The starting design was a 69-residue minibinder, a short strand followed by two helices, set against a YvlB N-terminal domain-containing protein from a Bacillota bacterium.

Target: MALSRETMQILEMLSEGKISVEESAKLLEAIQAVEQNRPQKAKTVLVKITEQGKEITNLKIPVKFANLFWRFIPKELQAQIDIELILAQIEAGAVGQLIEIEQKDSDRRIDISLE

Starting binder: NKISIEFSREEIQFLLEFLDAMKRYWELVKEIENSDLSPEEKKKLLKELLKEMEEDLKKLNKWEKKRRA

This is the structural model for those sequences.
């Protein structure tokens, strides 16, 4: 489990002697409860298409709507994109850039990210 | 963890057509949801729209297979 910014701040305060071990435990429990109740799952897929460094198109759609489309991509392309890894990152609540697809011998690019 | 991939011109063309279809259907979904239709009418229209979407995407996928055959 990666440490949150809040958790790192509490541990830093403990190491500096600003709070006791008992206080640290209570704060960590409270932060853990908030993190457990706060959804971290990405909700929107962002697709950006650029050509020669210029954005031609962007698309923002809900992840649940985009999920209806993945099965219609040819299996050969699904394997190249590693769709199973992408779906696992979405389920894990990942955000940020996922895929960069470049056209061979061209400046055309498709960037897919989650926000 | 970002995945970086190179596609051929034909693979990019398919992906662009695929993304264009996704955009068009999402806009139609938004139009239905923003309409003043009843919830039951919206559900019916969305269901029919999704069926049409599936058929269009199946046709697009068959086009790609013909090019590779």

The binder's strand paired backbone to backbone with the target's, around Glu100 and Glu102. Its first helix lay along a hydrophobic groove between the target's sheet and helices, and its second covered target Phe65, Phe69 and Phe72. Binding was never measured; every structure and effect here came from a prediction model.

The predicted outcome for the first variant, E11L/F18Y/L19F/W26A, with the starting design as the reference, was a large loss. No reliable pose emerged. Binder Trp26 had covered target Ile61, Pro62 and Phe65, which alanine could hardly do, and Tyr18 brought a hydroxyl to a greasy site, but the swaps could not be separated.

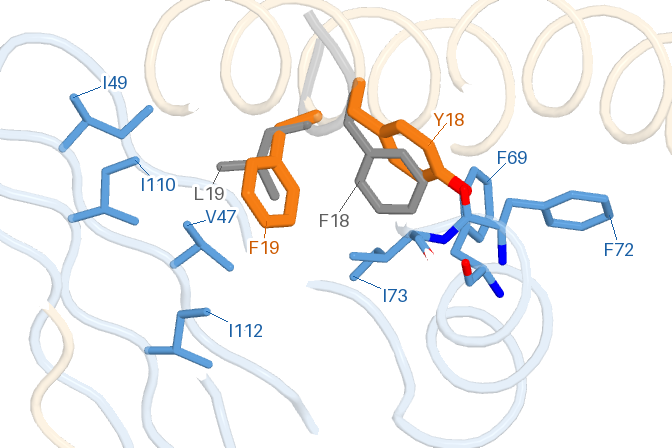
F18Y and L19F overlaid on the earlier pose near target Val47, Phe69 and Ile73, with old side chains gray, new ones orange and target residues blue. Each close-up shows one of several predicted models, with close polar atoms joined by dashes; the discussion ignores those that don't recur across predictions.

By the model's reckoning, K2Y/S4N/L19W/M53F was a weaker binder than the reference. Binder Trp19 left target Ile110 for Leu59 and Ile61, Tyr2 gave up a salt bridge to target Glu100, and the pose shifted. Tryptophan may have been too bulky there.

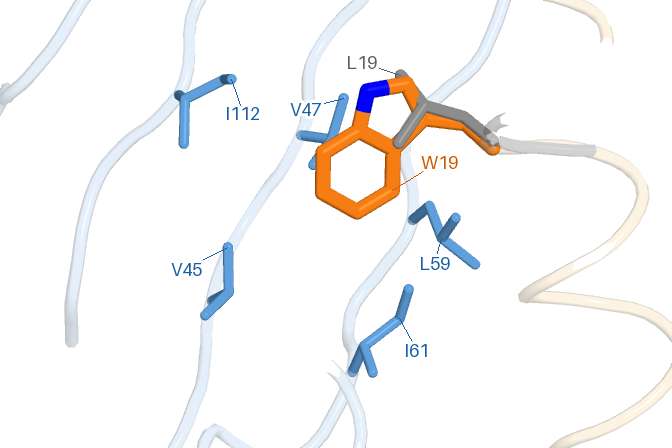
L19W near target Val47, Leu59 and Ile61, with the old binder overlaid on the new pose.

L19F alone appeared to boost predicted binding, and became the reference. The ring kept leucine's contacts with target Val47 and Ile110 and reached Trp70 and Ile112 too, presumably filling the groove more completely. The first variant's trouble therefore probably lay with its other swaps.

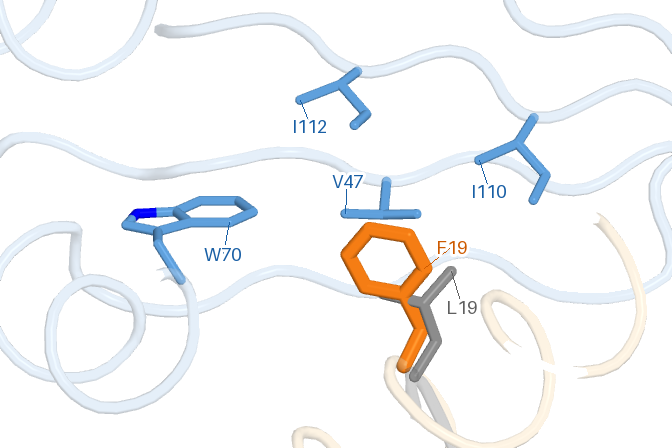
L19F among target Val47, Trp70, Ile110 and Ile112, with the old binder overlaid on the new pose.

The modelled interface after F7Y/L57E was far less stable, with no dependable pose. Binder Phe7 had nestled against target Leu77, Ile81 and Ile101, and Leu57 against Phe69 and Phe72. Burying either a hydroxyl or a carboxylate there would be costly.

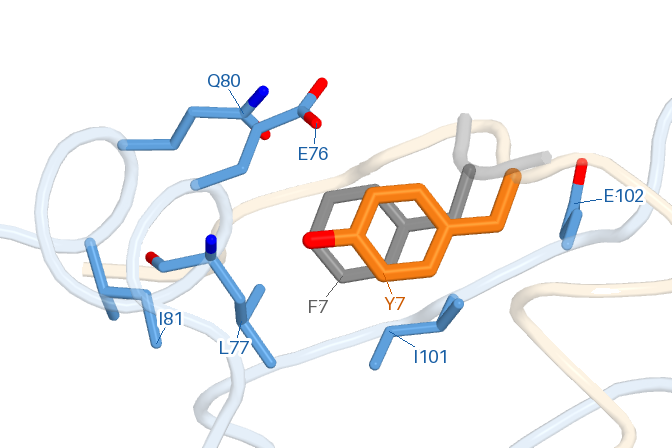
F7Y beside target Leu77, Gln80, Ile81 and Ile101.

With I12A/F14V/F18H/L46I, predicted affinity fell sharply. Binder Ala12 lost target Arg108, Val14 lost Ile73, and His18 traded Phe69 and Trp70 for a hydrogen bond to the Phe72 backbone. That was apparently poor compensation for so much hydrophobic packing.

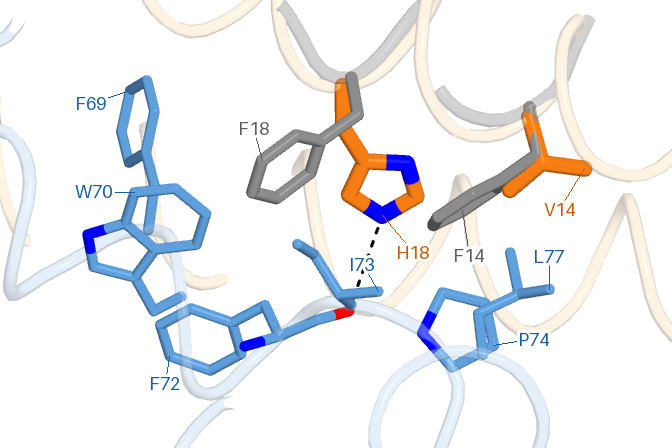
F18H and F14V near target Phe69, Trp70, Ile73 and Pro74.

The computed outcome for N1S/I5A/M22I/K43M was a wash, and the reference stayed. Binder Ala5 kept the strand pairing, while Ile22 lost much of methionine's reach across the groove. In a shifted pose, Met43 found target Ile10, Leu27 and Ile31, perhaps offsetting that loss.

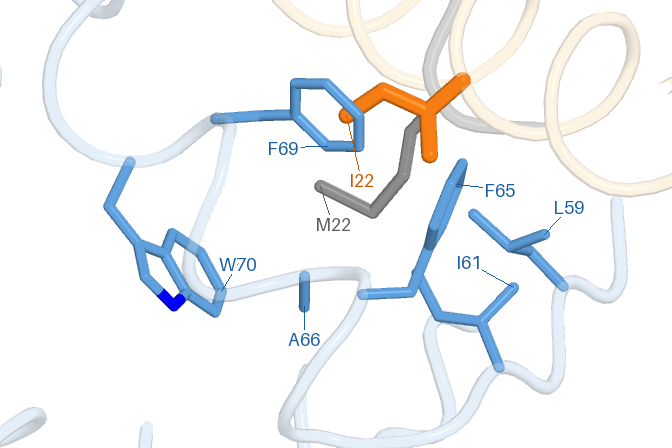
M22I near target Leu59, Ile61, Phe65 and Phe69.

The model made E11K/F14R/L15I/Y25K a much weaker binder. Binder Arg14 lost phenylalanine's hold on target Ile73 and Pro74, Lys25 only grazed Phe65, and Ile15 left Ile81 and Ile101 as the pose moved. Charged side chains seemed poor substitutes for rings on these nonpolar surfaces.

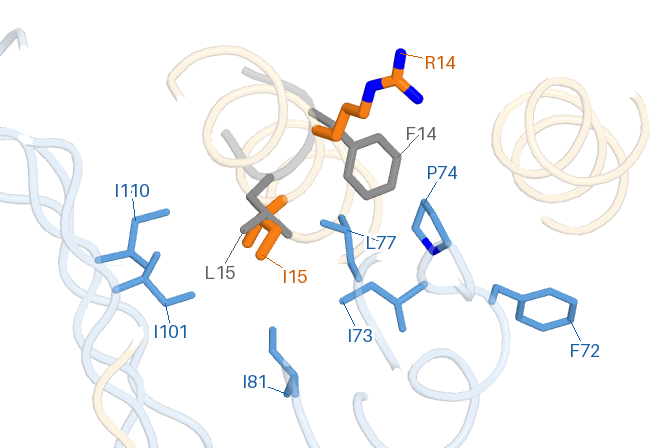
L15I and F14R near target Ile73, Pro74, Leu77 and Ile101.

I5V/E6K/I12F/L57M appeared to strengthen modelled binding, and all four swaps were carried forward. Where isoleucine had touched target Gln103 and Arg108, binder Phe12 also spread over Ile101, Glu102, Arg109 and Ile110. Lys6 removed a like-charge approach to target Glu102, and Met57 kept leucine's partners. Better packing and less repulsion could both have contributed.

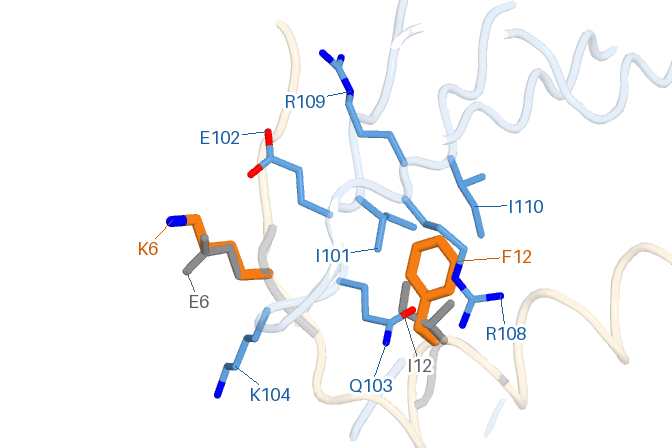
I12F and E6K beside target Ile101, Glu102, Lys104 and Ile110.

After I3L/Y25L/E54Y/N61I, the predicted interface was less stable. The pose shifted, binder Ile61 could not make asparagine's hydrogen bond to the target Phe72 backbone, and Tyr54 lost contact with that residue. Leu25 moved from target Phe65 to Phe69. The loosened grip around Phe72 was one possible cause.

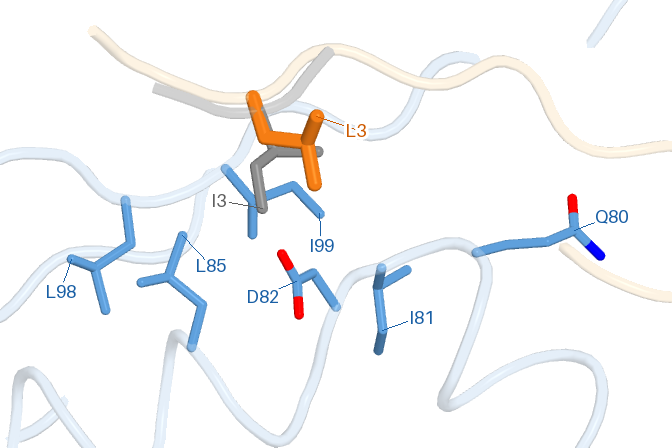
I3L near target Ile81, Leu85 and Ile99.

With V5A/F7L/L15M/R68A, computed affinity held steady, and nothing was kept. Binder Leu7 reproduced phenylalanine's contacts, suggesting that this site did not require a ring. Met15 turned toward target Ile73, Leu77 and Ile81, while Ala68 gave up a salt bridge to target Glu76.

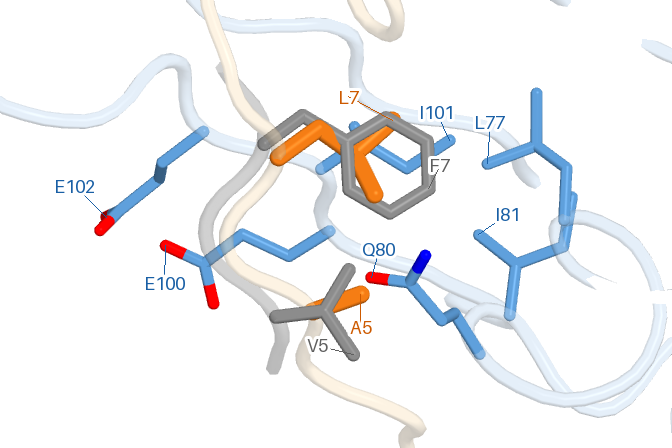
F7L and V5A near target Leu77, Ile81 and Ile101.

The predicted result for F12Y/K43E/L50R/K58I was a draw with the reference, which stood. Binder Tyr12 kept the ring's packing and added a hydrogen bond to the target Arg109 backbone, so a hydroxyl seemed tolerable here. Glu43 lost contact with the target, while Arg50 settled against target Leu68.

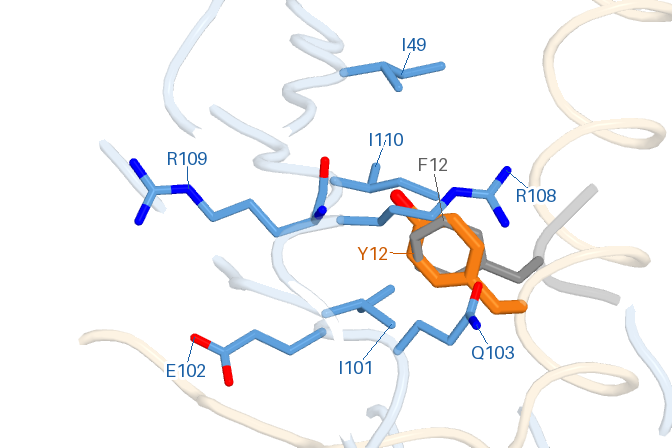
F12Y beside target Ile101, Arg109 and Ile110.

By the model's estimate, I3N/E64F was a stronger binder, and it became the reference. Binder Glu64 had no steady partner, whereas Phe64 lay on target Pro74, Glu76 and Leu77. Asn3 gave up packing on target Leu85 and backbone pairing with Leu98, making the new ring the likelier source of the gain.

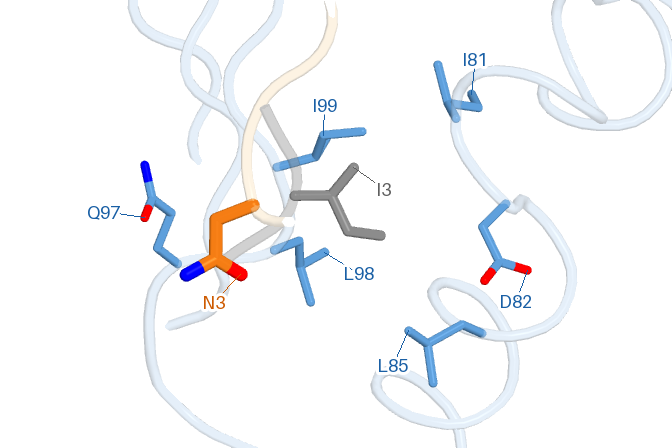
I3N near target Leu85, Leu98 and Ile99.

R9K/K23Y appeared neutral for predicted binding and was set aside. Binder Lys9 merely brushed target Gln103, as arginine had. Tyr23 extended lysine's contact with target Leu59 to Ile61, without evident benefit.

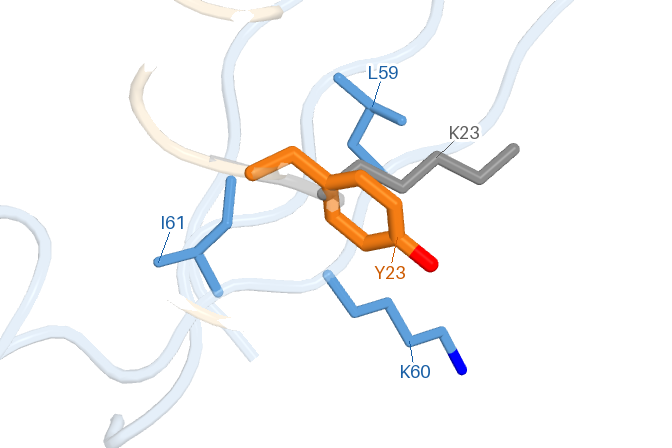
K23Y beside target Leu59 and Ile61.

The modelled interface after F19M/N34W was less stable. Binder Met19 kept target Val47 and Ile112 but lost Leu59, Trp70 and Ile110, while Trp34 only picked up target Met1. The loss probably reflected a flexible chain filling the groove less well than a ring.

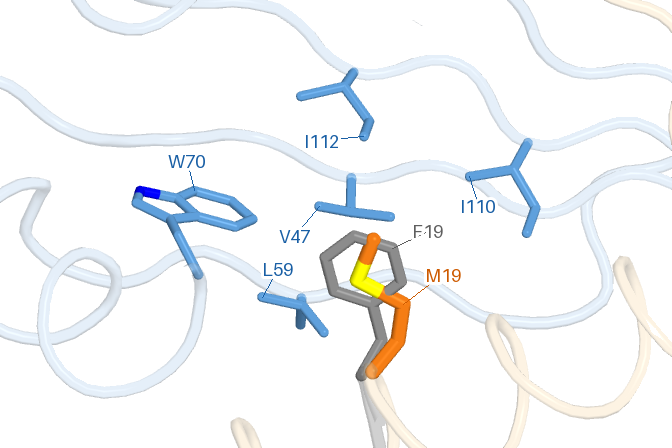
F19M among target Val47, Leu59, Trp70 and Ile110.

With L16M/E54P, expected affinity was essentially unchanged, as was the reference. Binder Met16 still touched target Ile49, and Pro54 still touched Phe72. Proline can distort a helix, but no net penalty showed.

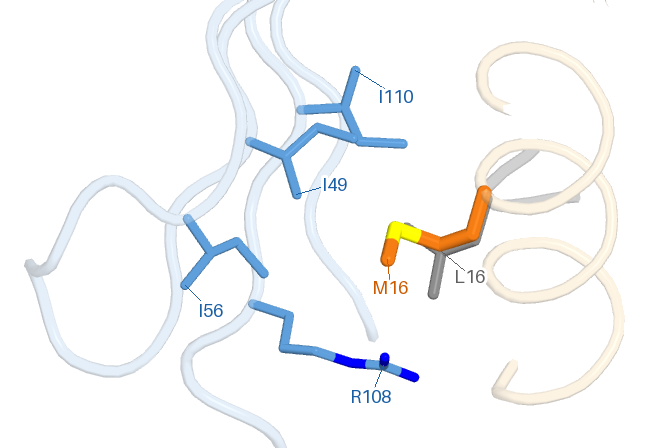
L16M near target Ile49, Arg108 and Ile110.

The computed outcome for F12W/E33L/P39T/M57W was a loss. Binder Trp12 moved away from target Ile101 and Gln103 toward Ile49, the pose shifted, and Val5 lost its backbone pairing with target Glu100. The larger ring may have pried the strands apart, though Trp57 also added bulk against target Phe69 and Phe72.

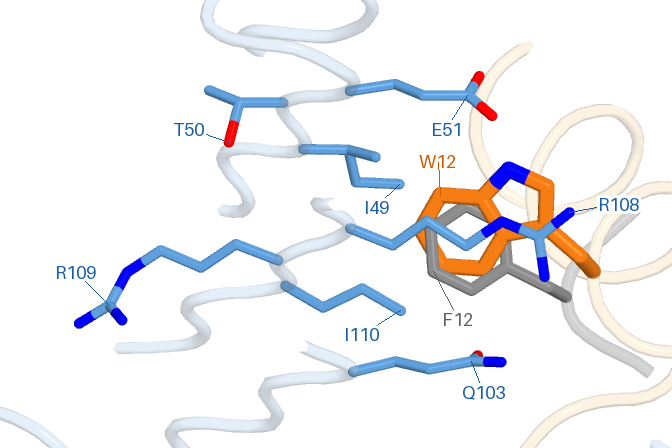
F12W near target Ile49, Arg108 and Ile110.

The model judged S4R/L15M/K23Y/M53A a stronger binder, and it took over as the reference. Serine had scarcely reached target Glu100 and Glu102, but binder Arg4 formed salt bridges with both. Met15 exchanged target Ile110 for Ile73, Tyr23 added Ile61, and Ala53 let go of Leu68. Since L15M and K23Y had each appeared in neutral variants, charge pairing was the most plausible explanation, though it was never isolated.

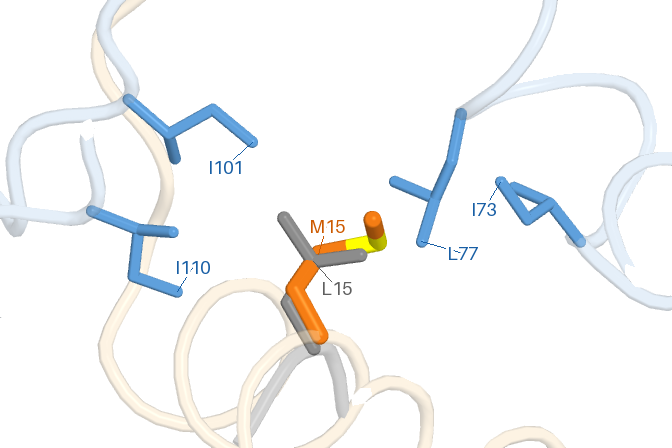
L15M among target Ile73, Leu77, Ile101 and Ile110.

K6G/E11L/Y25E/R68K appeared to compromise predicted binding. Binder Leu11 lost the hydrogen bond to target Gln80, Glu25 lost Phe69, Lys68 lost the Glu76 salt bridge, and Gly6 barely reached Lys104. Several small losses probably added up, and glycine may also have loosened the strand.

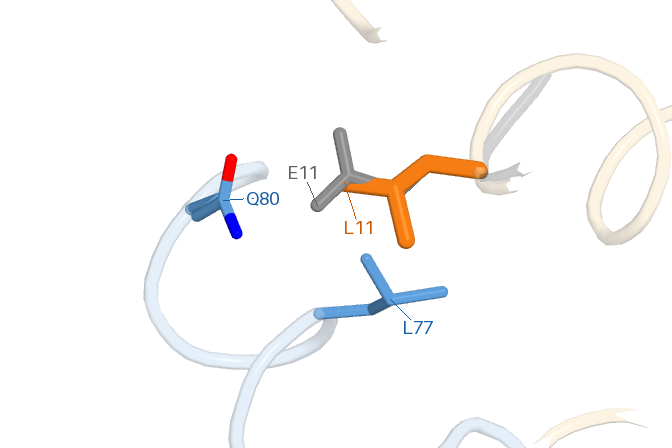
E11L beside target Leu77 and Gln80.

After L16E, the modelled interface was about as stable as before, and the swap was not kept. Binder Glu16 exchanged leucine's packing on target Ile49 and Ile110 for a salt bridge to Arg108. Evidently this edge of the groove could accept either chemistry.

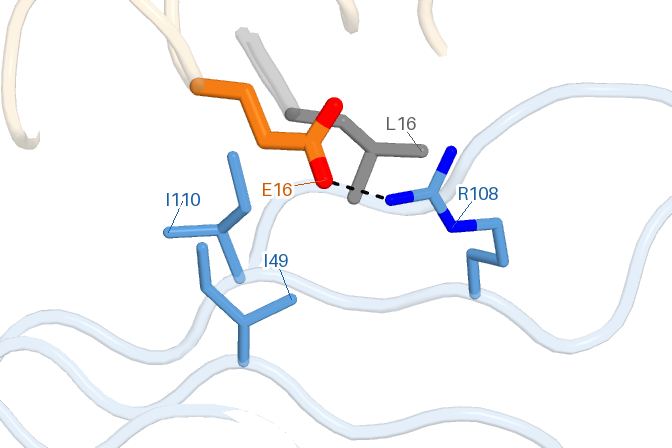
L16E near target Ile49, Arg108 and Ile110.

The best design was thus the S4R/L15M/K23Y/M53A variant, which also carried L19F, I5V/E6K/I12F/L57M and I3N/E64F. It was predicted to bind far better than the start, with a confidently modelled interface.

Final binder: NKNRVKFSREEFQFMLEFFDAMYRYWELVKEIENSDLSPEEKKKLLKELLKEAEEDMKKLNKWFKKRRA

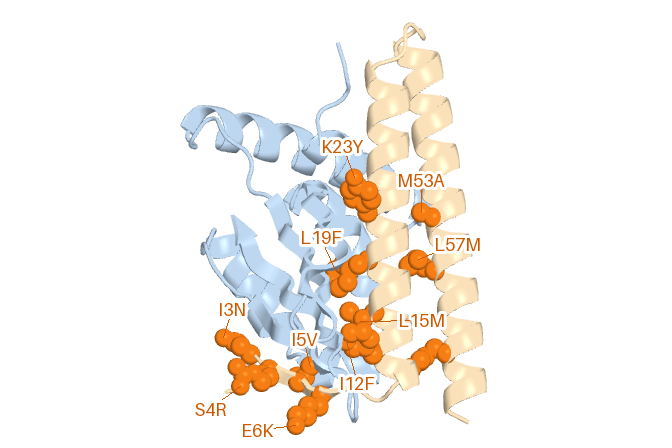
The final complex, with the target pale blue, the binder pale orange and side chains that differ from the start as orange spheres.

Taken together, the predictions favored a binder that paired its strand with target Glu100 through Lys104 and filled the neighboring groove with hydrophobic side chains of the right size. The clearest case was binder Phe19, against target Val47, Trp70, Ile110 and Ile112. The other preferences rested on combined swaps: phenylalanine or tyrosine at binder position 12, phenylalanine or leucine at 7, leucine or methionine at 15 and 57, and rings at 14, 18, 25, 26 and 64 over the target's helices.

Around that core, the model favored binder Arg4 and Lys6 near the acidic target strand, with Glu11 and Asn61 retained for hydrogen bonds, while positions 5 and 16 were forgiving. It argued against tryptophan at 12 or 19, stripping the rings from the first helix, and putting polar or charged groups at binder positions 7, 14, 18, 25 and 57, where the target offered mostly hydrophobic surface.